Designing a minibinder against a Xanthomonas MobA/MobL protein

The target is a MobA/MobL family protein from Xanthomonas, possibly just one domain of it.

Target sequence: MAIHHTRIKTYSRAKGHSAIAAAAYRGGYLLTDPRSGARHDYRGRAGIIQSRCMAPLGSPAWANDPQALWAAAEAAERRCNSTVCRDFAIALPHELDDPKRWDLTLDIAHRLIERFGFALQASHHRPTKDDPRYFYAHLLATTRRMQASGFSMGASMARRKSNGSVP

Our starting binder, 83 residues long: EEEEEFEKLKEFLFYRLVFIVVVLSEEDDDDDDDEVFEEDYEEALKYFKKFDPDFLAEFLDFRAIFRRFLDDDDDDEIDFFWR

The site has two main parts. One is a strand near the target's N-terminus, from Ile3 to Thr10. The other is a hydrophobic surface that includes Phe88, Ile90, Leu104, Leu112 and Phe116, bordered by Arg111 and Arg115. The binder lays its first helix on that surface and pairs its C-terminal strand with the target's strand. All the structures and binding outcomes here are computed, and none is measured in an assay. Each mutant is a set of swaps in the binder, made on the running best and compared with it.

We begin with p.Lys10Phe/p.Glu11Tyr/p.Ser25Thr/p.Val36Leu, which comes out behind in the prediction. Binder Lys10 lies against target Leu104 and Asp107, and Glu11 forms a salt bridge with target Arg111. Aromatic rings may suit these charged neighbors poorly, but the mutant cannot be placed reliably, and any of the swaps could be responsible.

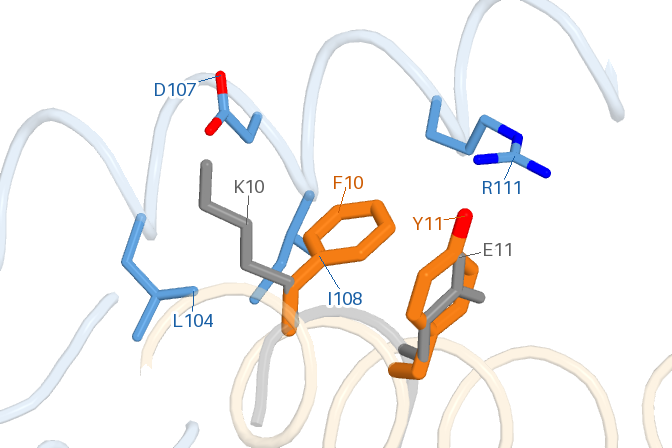
The p.Lys10Phe/p.Glu11Tyr swaps near target Leu104, Asp107 and Arg111, with old side chains gray, new ones orange and target residues blue. Each close-up shows one of several predicted models, with close polar atoms joined by dashes; the discussion ignores those that don't recur across predictions.

Next, p.Leu9His/p.Phe14Leu is predicted to be neutral. Binder position 9 trades target Ile3, Pro93 and Leu104 for Ala2. The smaller Leu14 keeps target Arg111 and picks up Ile108, but lets go of Leu112 and Arg115. A new salt bridge from binder Lys10 to target Asp107 may offset the lost packing. We keep the starting design.

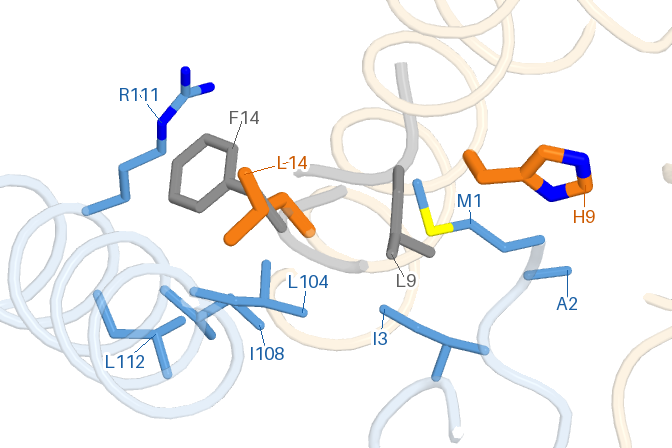
The p.Leu9His/p.Phe14Leu swaps with target Ala2, Ile3, Leu104, Ile108 and Arg111.

With p.Glu39Leu/p.Asp79Tyr, we get a much poorer predicted binder. Binder Glu39 pairs with target Arg159, while Asp79 hydrogen-bonds to target His5 and rests against Arg7. Removing both acids from basic surroundings is a plausible cause, though the model finds no dependable arrangement to inspect.

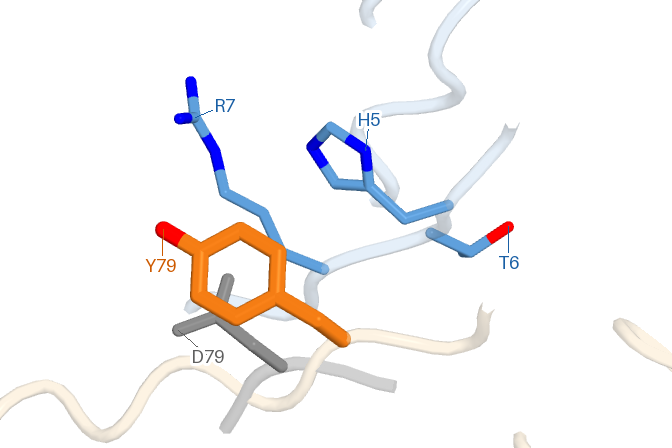
The p.Asp79Tyr swap beside target His5, Thr6 and Arg7.

The mutant p.Asp33Glu/p.Ile78Val scores level with the running best and is set aside. Binder position 33 is hardly engaged either way. Val78 keeps isoleucine's backbone hydrogen bonding and packing with target Ile8, as we might expect from another beta-branched residue in a strand.

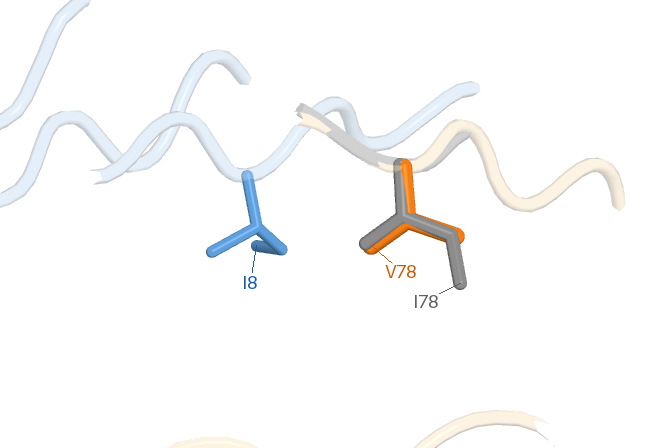
The p.Ile78Val swap next to target Ile8.

For p.Val22Ile/p.Phe81Met, predicted binding is again about unchanged. The longer Ile22 settles on target Phe116, which valine only grazes, and Met81 covers target His5 as phenylalanine does. Neither swap is kept.

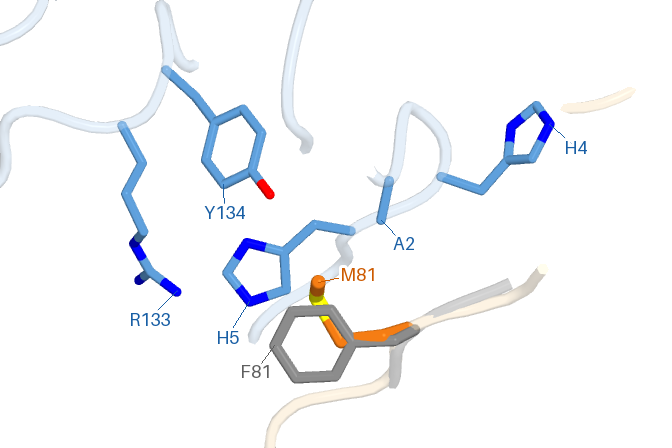
The p.Phe81Met swap near target His4, His5 and Arg133.

Now p.Arg16Gln/p.Asp73Pro, which is predicted to bind far better. Binder Arg16 only brushes target Ile3, whereas Gln16 packs against target Thr6 and hydrogen-bonds to it. Pro73 retains the backbone hydrogen bond to target Lys15 and may stiffen its loop. Shedding a positive charge near a basic target could also help, but we cannot divide the credit. This becomes the running best.

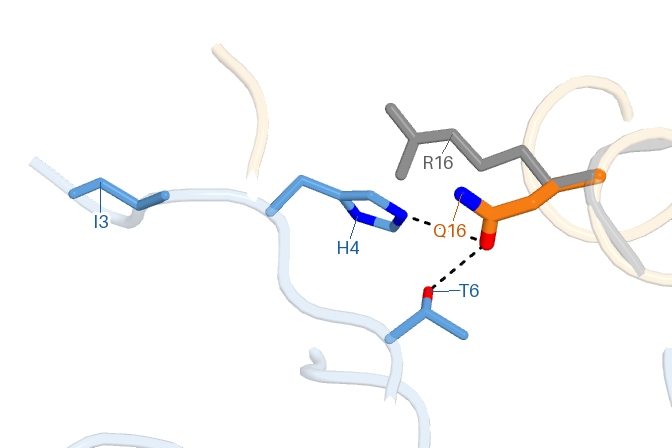
The p.Arg16Gln swap with target Ile3, His4 and Thr6.

The pair p.Gln16Tyr/p.Phe80His is predicted to be strongly deleterious. It replaces the glutamine that meets target Thr6 with a bulky ring, and puts a polar residue where binder Phe80 packs on target Ile8. Either could disturb the strand pairing, although with no trustworthy model of the complex this is conjecture.

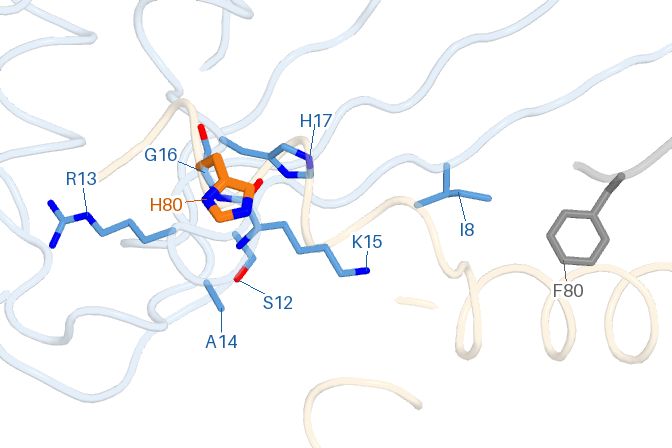
The p.Phe80His swap, laid onto the earlier design's pose, with target Ile8 and Ser12 through His17.

Then p.Leu24Val/p.Asp28Arg comes out about even in the prediction and is not adopted. Like leucine, Val24 packs on target Arg86 and Phe88, and its backbone adds a hydrogen bond to Arg86. Binder Arg28 finds no lasting partner. A shorter hydrophobic side chain seems adequate at position 24.

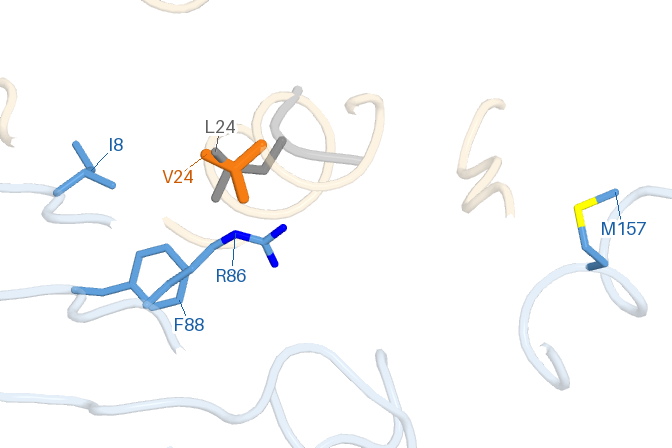
The p.Leu24Val swap near target Arg86, Phe88 and Met157.

The mutant p.Glu3Ser/p.Phe12Asn/p.Asp75Ala/p.Arg83Asn scores above the running best and replaces it. Binder positions 3, 12 and 83 have little or no target contact before or after, and Ala75 keeps the backbone hydrogen bond to target Lys15. The binder's first helix gains contact with target Met1, while Gln16 loses its hydrogen bond to target Thr6. The contacts offer no clear explanation.

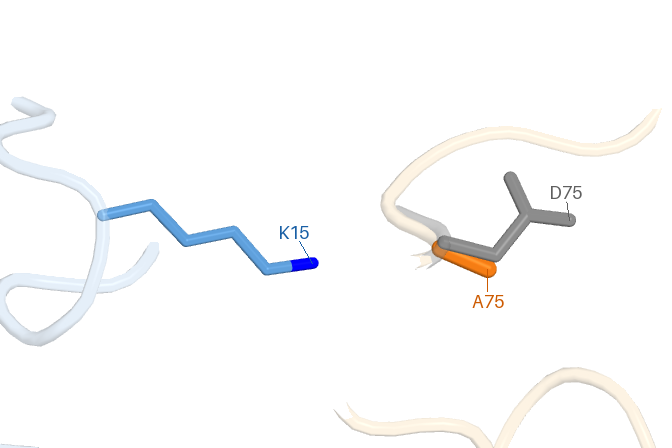
The p.Asp75Ala swap beside target Lys15.

With p.Leu17Ala/p.Pro73Ala, the binder falls far behind in the prediction. Binder Leu17 spans target Ile90 and Leu112, but alanine reaches only Leu112, probably leaving a gap in the hydrophobic interface. Ala73 also loses the backbone hydrogen bond to target Lys15, so both swaps are suspects.

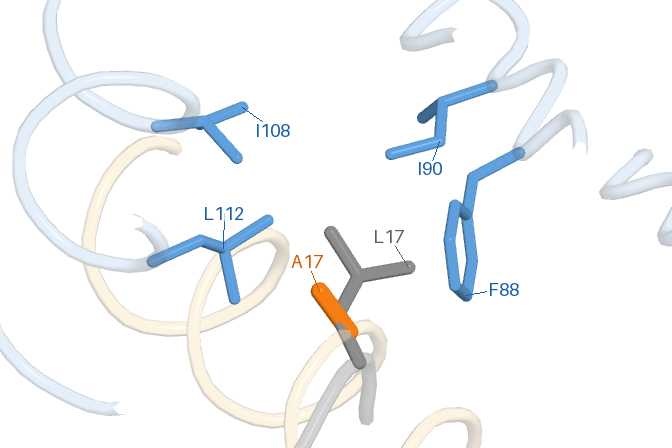
The p.Leu17Ala swap among target Phe88, Ile90, Ile108 and Leu112.

The combination p.Glu39Leu/p.Phe81Asp is predicted to bind worse. Binder Glu39, by now hydrogen-bonded to target Ser162, gives way to a leucine with no stable contact. Asp81 gains a salt bridge with target Arg133 but abandons the packing on His5. Both mutants carrying Leu39 have fallen behind, which suggests a polar residue belongs there, though the swap never appears alone.

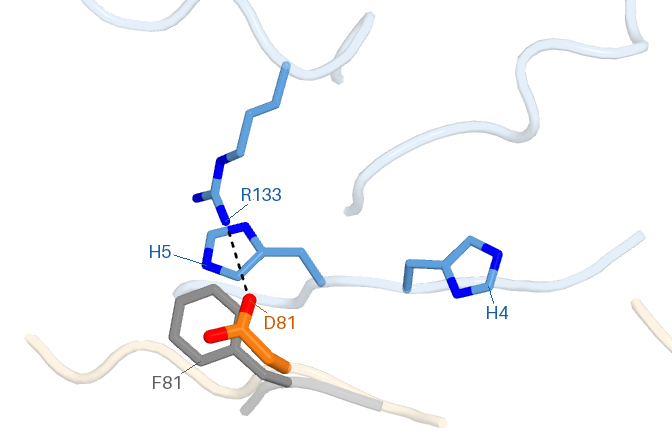
The p.Phe81Asp swap with target His4, His5 and Arg133.

Next, p.Leu9Ile/p.Val23Tyr/p.Glu27His/p.Asp28Arg is a better predicted binder, and we carry it forward. Binder position 9 moves from the target's N-terminal residues to Pro93. Tyr23, unlike valine, reaches target Val166 and hydrogen-bonds to the backbone of Pro167, while His27 and Arg28 stay unengaged. The whole binder also shifts, and Gln16 regains its hydrogen bond to target Thr6, so the gain may be spread across the interface.

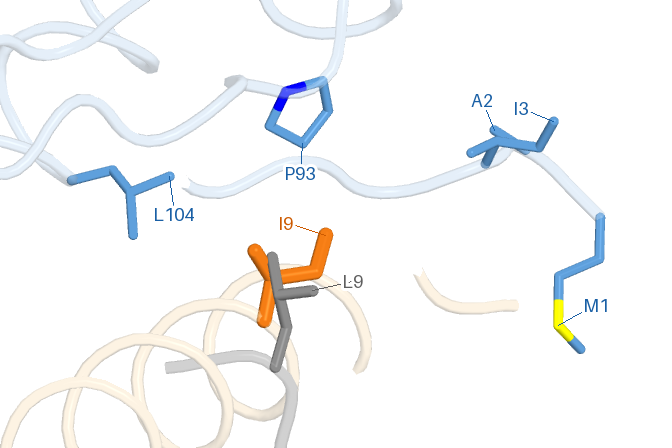
The p.Leu9Ile swap near target Met1, Ala2, Ile3 and Pro93.

The pair p.Ile78Val/p.Trp82Tyr is predicted to be beneficial and becomes the running best. Both positions keep their backbone pairing with the target strand. Tyr82 still packs on target His4 and His5 but leaves Thr6, while binder Phe66 and Phe69 now reach target Ile8 and Thr10. Perhaps smaller strand residues let the binder sit closer. Val78 appeared earlier in a neutral mutant, which hints at Tyr82 without isolating it.

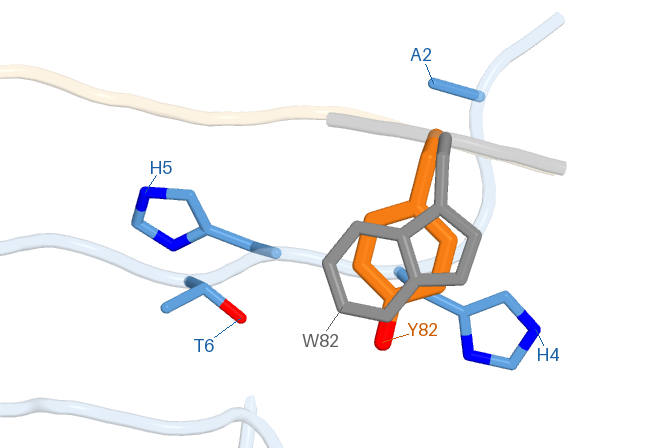
The p.Trp82Tyr swap alongside target His4, His5 and Thr6.

The mutant p.Val21Gln/p.Glu58Asp scores far below the running best in predicted binding. Binder position 58 has no persistent target contact, so suspicion falls on position 21. Glutamine still touches target Phe116, but it brings a polar amide onto a hydrophobic surface, and binder Leu17 loses target Ile90.

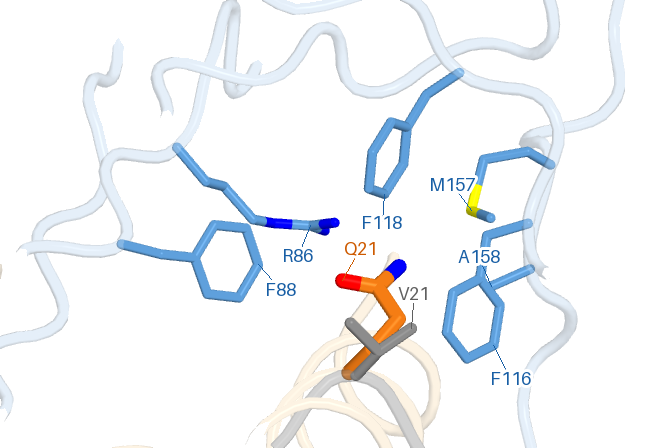
The p.Val21Gln swap near target Phe88, Phe116, Phe118 and Met157.

With p.Ile20Val/p.Glu77Val, we have a poorer predicted binder. Val20 still meets target Ile8 and Phe88, though with less bulk. Val77 lies against target Arg7 and Lys9 but cannot form glutamate's salt bridge to Lys9. Losing that charge pair is a likely cost, and looser packing may add to it.

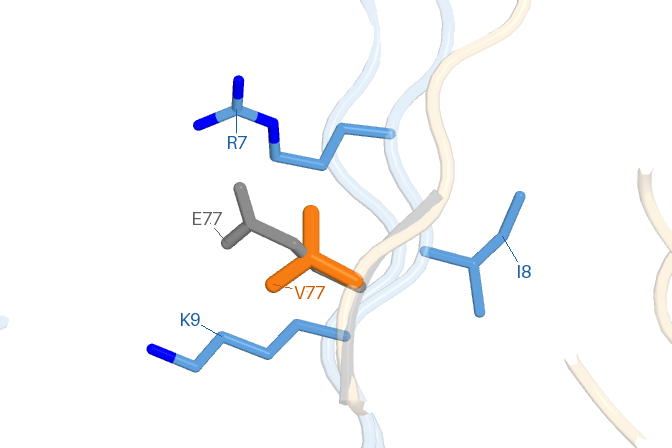
The p.Glu77Val swap beside target Arg7, Ile8 and Lys9.

The best design overall is therefore the one that gained p.Ile78Val/p.Trp82Tyr. It also carries p.Arg16Gln/p.Asp73Pro, p.Glu3Ser/p.Phe12Asn/p.Asp75Ala/p.Arg83Asn and p.Leu9Ile/p.Val23Tyr/p.Glu27His/p.Asp28Arg. It is predicted to bind far better than the starting design, and its interface is modelled with confidence.

Final sequence: EESEEFEKIKENLFYQLVFIVVYLSEHRDDDDDDEVFEEDYEEALKYFKKFDPDFLAEFLDFRAIFRRFLDDPDADEVDFFYN

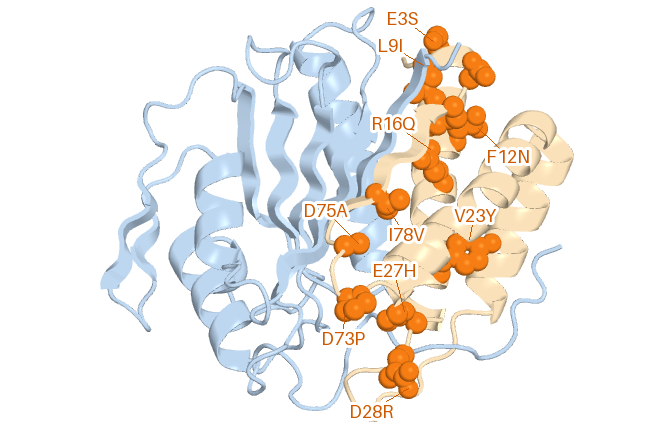
The whole final complex, with the target pale blue, the binder pale orange and side chains that differ from the start as orange spheres.

So what does this target want? The predictions favor a hydrophobic helix face, with binder Leu17, Ile20 and Val21 covering target Ile8, Phe88, Ile90, Leu112 and Phe116, and a modest polar side chain, Gln16, next to target Thr6. They favor backbone pairing through binder positions 78, 80 and 82, with valine, phenylalanine and tyrosine there, and proline at 73 in the preceding loop. Around the edge, they favor complementary polar groups: binder Lys10 by target Asp107, Glu11 by Arg111, Glu77 by Lys9 and Asp79 by His5, with glutamate retained at binder position 39.

Binder positions 9, 14 and 24 appear more forgiving. Since every mutant combines swaps, the warnings are inferences too: the predictions argue against shrinking Leu17, making position 21 or 80 polar, putting a bulky ring at 16, or trading the edge charges for hydrophobic side chains.